# Editing a minibinder against a toxin

The target is a toxin, or possibly one domain of it: MKYRLRRQAESDLVEIWNYTAVRWGMSQAERYVGQVLYMLDMLGGNPRLGSSASEVRSGYRKKAVGSHIIFYREDDGVIDVVRILHQRMDLQHHLNS

The starting design is an 83-residue minibinder: ESAEEYLRRLIRALRRAARGSRDPEAKAAILFDIRERAYVKSGNADREALRRARRIYRRMIRLYREKGLSFEEAAREVERELR

The two are predicted to dock like this:
């Protein structure tokens, strides 16, 4: 495995699925979550595809996908996915919990 | 989402996880977990469908790990068994 999700990041994906499915239907939720997982595969293959997010916490990186930002760090050759947050969220509040 | 639609969509997603993925087992585990949690959160999840989905997932993993099938082959096998 080239990446893993922290428990809260998995919960973030569940909420993204539910929101998308309610608003645009199951097929769109499948496509959008599929896009997020595809980006995670890409980051697992090349962690430098994201940019520094050190303004939030030292060692963090970020990568946008759709309307969300994947926050992650590299841990011994594996991508550790911390959160997947909507780009309009208060990032300091959600990441420092 | 009906019980039968949940199962059908789950198997389709798991089969697709193998295509183009460098780690299909890890991707499948994530897909299984988020789909199960979303189904439960809908408020109308069928307990039998949840148990059946877990059995299907565990069998796919066994076929992949122990019997040497590709993840796509394992998904086709469990899909056939649903009939």
């Amino acid at each position: 495995m080239k990446y893993r999700l922290r428990r809260q990041a998995e919960s973030d994906l569940v909420e993204i699925w539910n929101y998308t499915a309610v608003r645009w239907g199951m097929s769109q939720a499948e496509r959008y979550v599929g896009q997020v997982l595809y980006m995670l595969d890409m980051l697992g293959g090349n962690p430098r595809l994201g940019s520094s997010a050190s303004e939030v916490r030292s060692g963090y990186r970020k990568k946008a996908v759709g309307s969300h930002i994947i926050f992650y760090r590299e841990d011994d050759g594996v991508i550790d996915v911390v959160r997947i947050l909507h780009q309009r969220m208060d990032l300091q509040h959600h990441l420092n919990s | 989402e009906s019980a039968e639609e949940y199962l059908r969509r789950l198997i389709r997603a798991l089969r697709r996880a193998a295509r183009g993925s460098r780690d299909p087992e890890a991707k499948a585990a994530i897909l299984f977990d988020i789909r199960e949690r979303a189904y439960v959160k809908s408020g109308n999840a069928d307990r039998e469908a949840l148990r059946r989905a877990r059995r299907i997932y565990r069998r796919m993993i066994r076929l992949y790990r122990e019997k040497g099938l590709s993840f796509e082959e394992a998904a086709r096998e469990v899909e056939r068994e649903l009939r």

The site is mostly helical. The target offers nonpolar side chains such as V14, W17 and L37, with the acidic E10, E15, E30 and D41 around them. The binder lays its second helix across this surface, while its first helix reaches target E30.

All structures and binding outcomes here are computed, not measured. Each mutant is built from, and compared with, the best design so far, called the incumbent.

## R12Y and R35L

With R12Y and R35L together, predicted affinity decreases. Both arginines form salt bridges with target E30, and binder R35 also lies against target W17. The mutant has no reliable pose. Losing positive charge around E30 is a plausible cause, but this pair cannot show which edit matters.

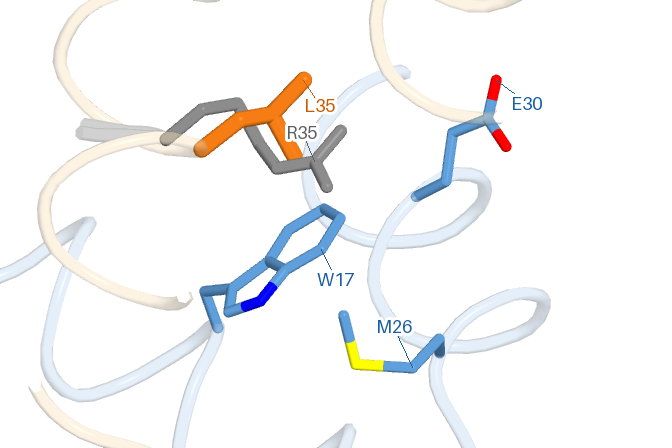
R35L with target W17, M26 and E30, showing the old side chain in gray, the new in orange and target residues in blue. In every panel, a dashed line is a polar contact in that particular model; the discussion ignores those that don't recur across predictions.

## R37T

R37T comes out behind in the prediction. On the binder's second helix, R37 pairs with target E10, hydrogen-bonds to S11 and rests on V14. Threonine keeps only the V14 contact, probably because it is too short and lacks the charge for the rest.

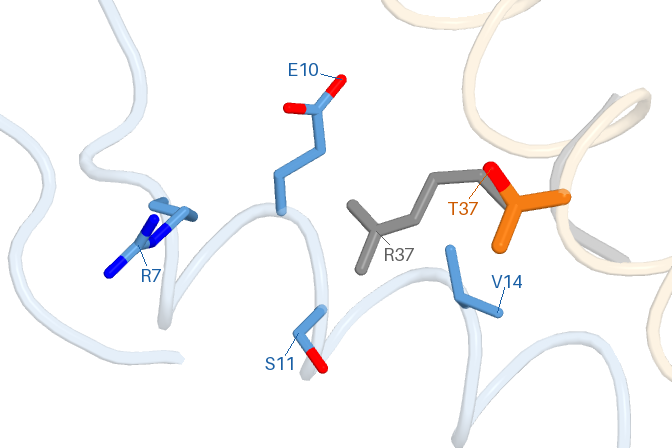
R37T with target R7, E10, S11 and V14.

## R12Y

On its own, R12Y is predicted to boost binding and becomes the incumbent. This first-helix position gives up its salt bridge to target E30, and the tyrosine finds no stable contact, so the contacts leave the gain unexplained. The result does point to R35L as the liability in the earlier pair.

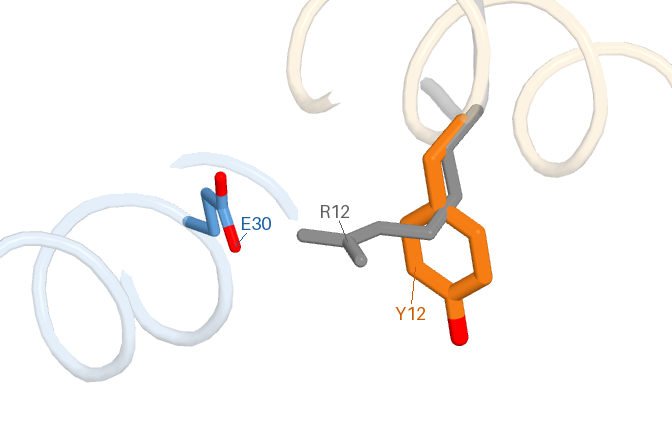
R12Y with target E30.

## K27R and L31F

Predicted affinity rises with K27R and L31F, and both are carried forward. Like the lysine, binder R27 touches target L37 and pairs with D41, but it also reaches Y38. Where leucine touched only target L37, binder F31 adds W17 and E30.

Elsewhere, binder R9 and A13 gain contacts with target S27 and E30, respectively, and binder R16 approaches the like-charged target R31. Binder I30 leaves target L5, and R37 loses its bond to S11. The larger side chains probably fill the interface better, though neither can be credited alone.

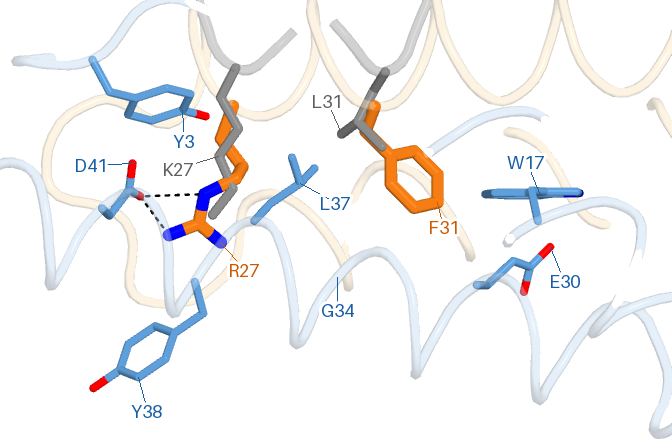
K27R and L31F with target Y3, W17, E30, G34, L37, Y38 and D41.

## R35M

R35M sends predicted affinity sharply down. Binder R35 both covers target W17 and pairs with E30. Methionine is long and flexible but uncharged, and the mutant yields no trustworthy pose. As with leucine, a greasy side chain seems unable to do the whole job.

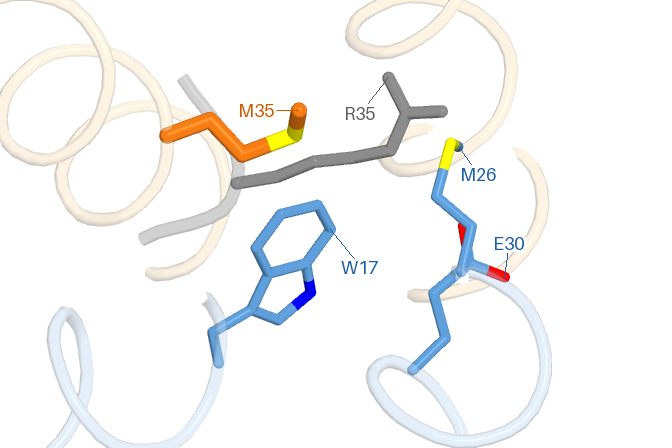
R35M with target W17, M26 and E30.

## A13V

A13V falls far behind in the prediction. The alanine, on the binder's first helix, sits against target E30, and with valine no dependable pose emerges. A branched side chain may crowd this spot, and valine also suits helices less well.

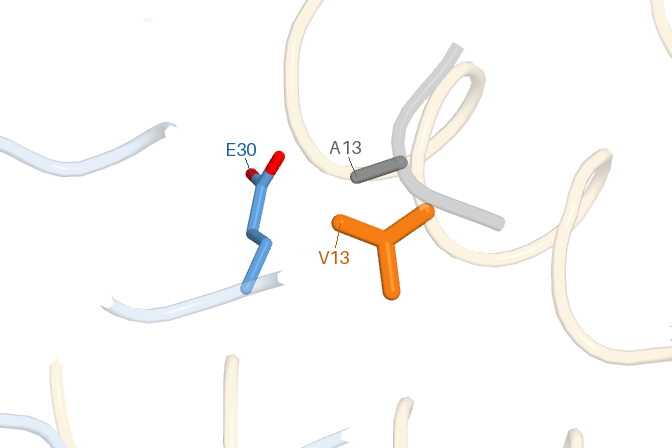
A13V with target E30.

## R35M and E77Q

Combining R35M with E77Q is predicted to diminish binding greatly. Binder M35 still touches target W17, but the salt bridge to E30 disappears, as does the one from binder R9. Position 77, on the fourth helix, has no lasting target contact before or after. R35M already causes a large predicted loss alone, and E77Q does not rescue it.

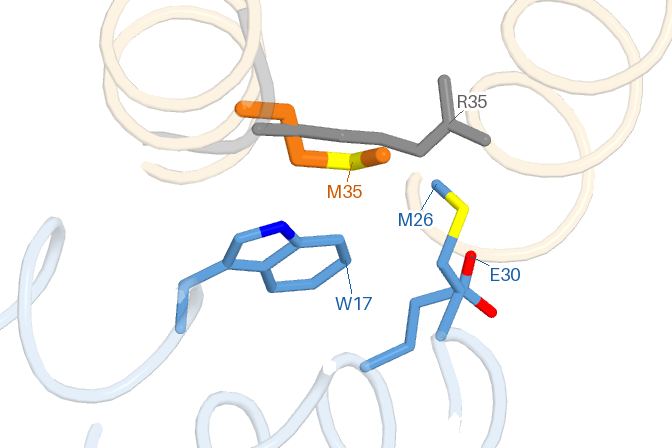
R35M with target W17, M26 and E30.

## R16A

Predicted affinity drops steeply with R16A. Binder R16, on the first helix, lies against target R31, so removing it might seem to relieve repulsion. Yet the mutant has no reliable pose. The arginine's packing may outweigh the like charges, though the contacts cannot settle this.

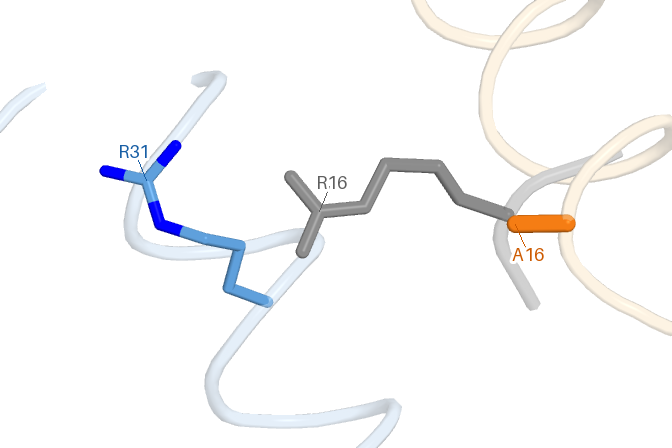
R16A with target R31, the mutant laid onto the earlier design's pose.

## A38R

A38R comes out far behind in the prediction. Binder A38 nestles against target W17, and its backbone hydrogen-bonds to N18. With arginine the complex cannot be placed with confidence, suggesting that the helix sits too close here for a long, charged side chain.

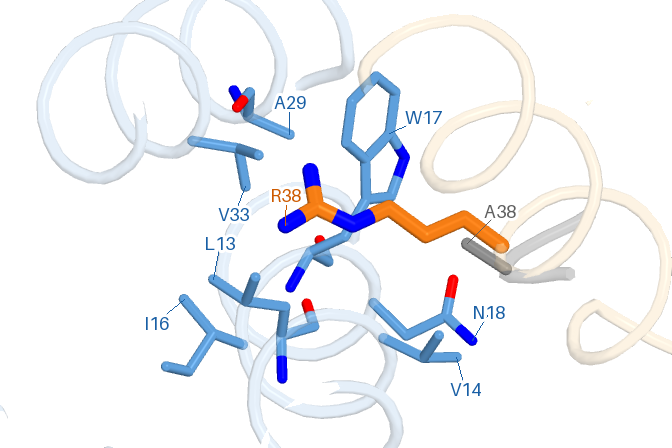
A38R with target L13, V14, I16, W17, N18, A29 and V33, the mutant laid onto the earlier design's pose.

## I34V and L50V

With I34V and L50V, predicted affinity decreases greatly. Binder I34 meets target L13, V14 and W17, while the shorter valine misses W17. Binder A38 also loses its bond to target N18, among other shifts. Position 50, on the third helix, makes no stable target contact either way. Looser packing at the interface or within the binder could be responsible.

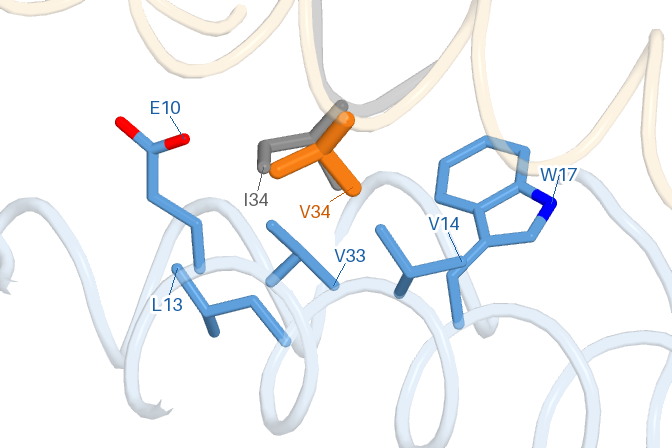
I34V with target E10, L13, V14, W17 and V33.

## R9Y and F31G

R9Y with F31G brings a large fall in predicted affinity. The pair removes binder R9, which touches target S27 and pairs with E30, and the F31 ring, which spans target W17, E30 and L37. No convincing pose remains. Glycine probably leaves a cavity and loosens the helix, but either edit could account for the loss.

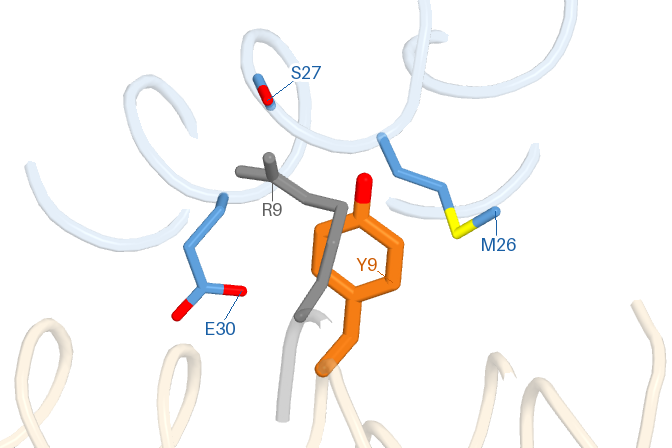
R9Y with target M26, S27 and E30.

## R9K and R35Q

R9K and R35Q together are predicted to diminish binding severely. Binder K9 keeps its charge but trades target S27 and E30 for M26. Binder Q35 keeps target W17 but cannot form a salt bridge. Neither now pairs with E30, and binder A13 and A38 lose their packing too. This fits a need for arginine near E30, without separating the edits.

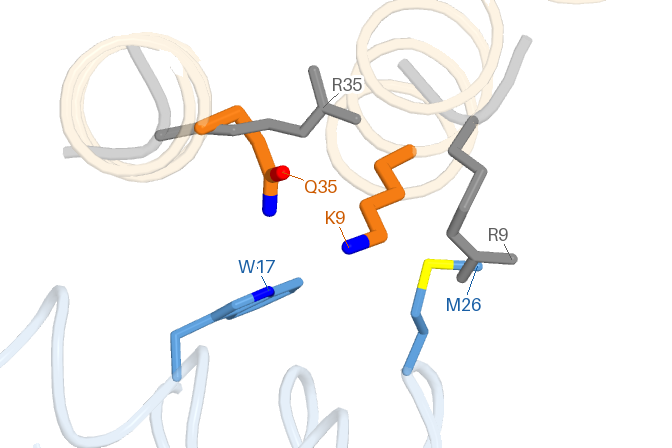
R9K and R35Q with target W17 and M26, the old binder laid onto the new pose.

## S42Q

Predicted affinity falls a long way with S42Q. The serine, on the binder's second helix, only grazes target N18, and glutamine brushes W17, N18 and A21. Meanwhile binder F31 loses target W17, and R9 loses S27 and its E30 salt bridge. The extra bulk may nudge the binder out of position.

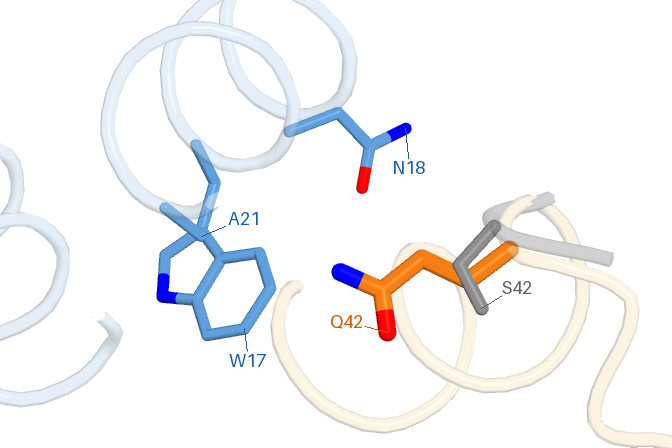
S42Q with target W17, N18 and A21.

## I11V and I61V

I11V with I61V comes out ahead in the prediction and becomes the incumbent. These positions, on the binder's first and third helices, have no persistent target contact before or after, and binder A38 loses its backbone bond to target N18. The contacts do not explain the gain, which might reflect how the binder's own helices fit together.

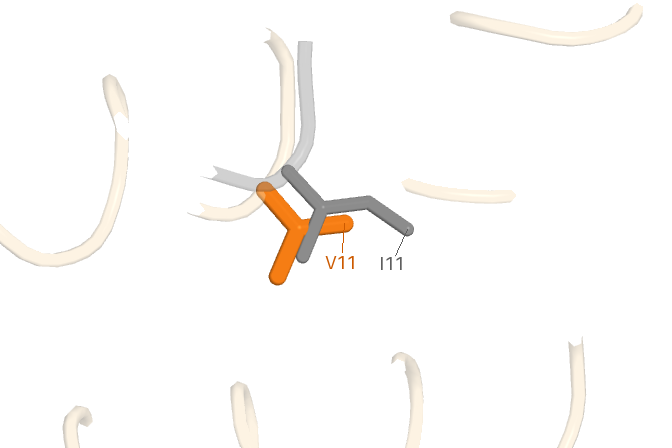
I11V, with no target residue close enough to be drawn.

## I34V and R35M

Pairing I34V with R35M makes predicted affinity decrease sharply. In this incumbent, binder I34 rests on target L13 and V14, while R35 spans W17 and E30. The mutant has no credible pose. Given the earlier R35M result, the lost charge may be enough, and the effect of I34V remains unresolved.

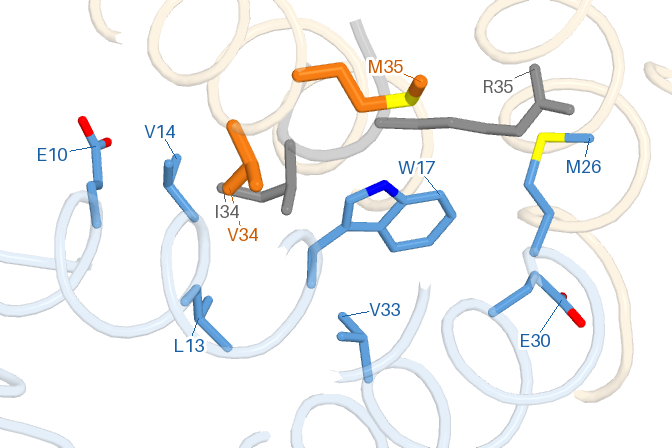
I34V and R35M with target E10, L13, V14, W17, M26, E30 and V33.

## D23N

D23N leaves the design far behind in the prediction, with no dependable pose. Binder D23 sits in the loop before the second helix and makes only glancing contact with target K2. So faint a contact explains little, though the negative charge may attract K2 or steady the start of the helix.

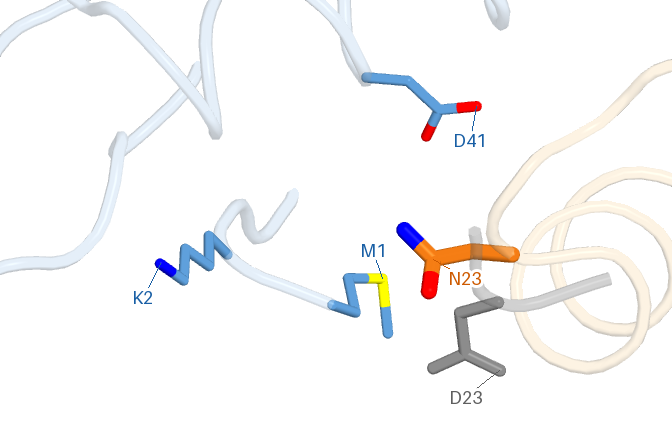
D23N with target M1, K2 and D41.

## The final design

The best design overall carries I11V, R12Y, K27R, L31F and I61V. It comes out far ahead of the start in the prediction, with a confidently modelled interface.

Its sequence is: ESAEEYLRRLVYALRRAARGSRDPEARAAIFFDIRERAYVKSGNADREALRRARRIYRRMVRLYREKGLSFEEAAREVERELR

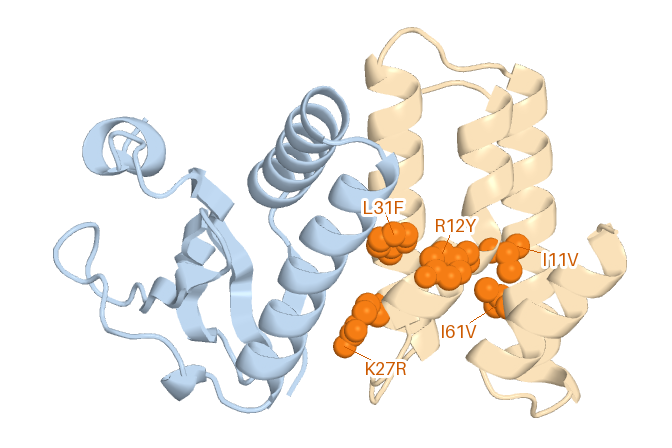
The whole final complex, with the target in pale blue, the binder in pale orange and side chains that differ from the start as orange spheres.

## What this target wants

The predictions favor a helix with large hydrophobic side chains at the center of the interface. Binder I30 covers target Y3 and L37, F31 spans W17, E30 and L37, and I34 meets L13 and V14.

Around that center, they favor long, positive side chains facing the target's acids. Binder R9 and R35 pair with target E30, R37 with E10, R27 with D41 and K41 with E15. The case for R35 is strongest, since every mutant that replaces it falls behind. Not every salt bridge is needed, as R12Y shows.

The predictions also favor small residues at binder positions 13, 38 and 42, and keeping binder R16 and D23. The changes to avoid are added bulk where the binder sits close to the target, and the loss of charge and reach at binder positions 35 and 37.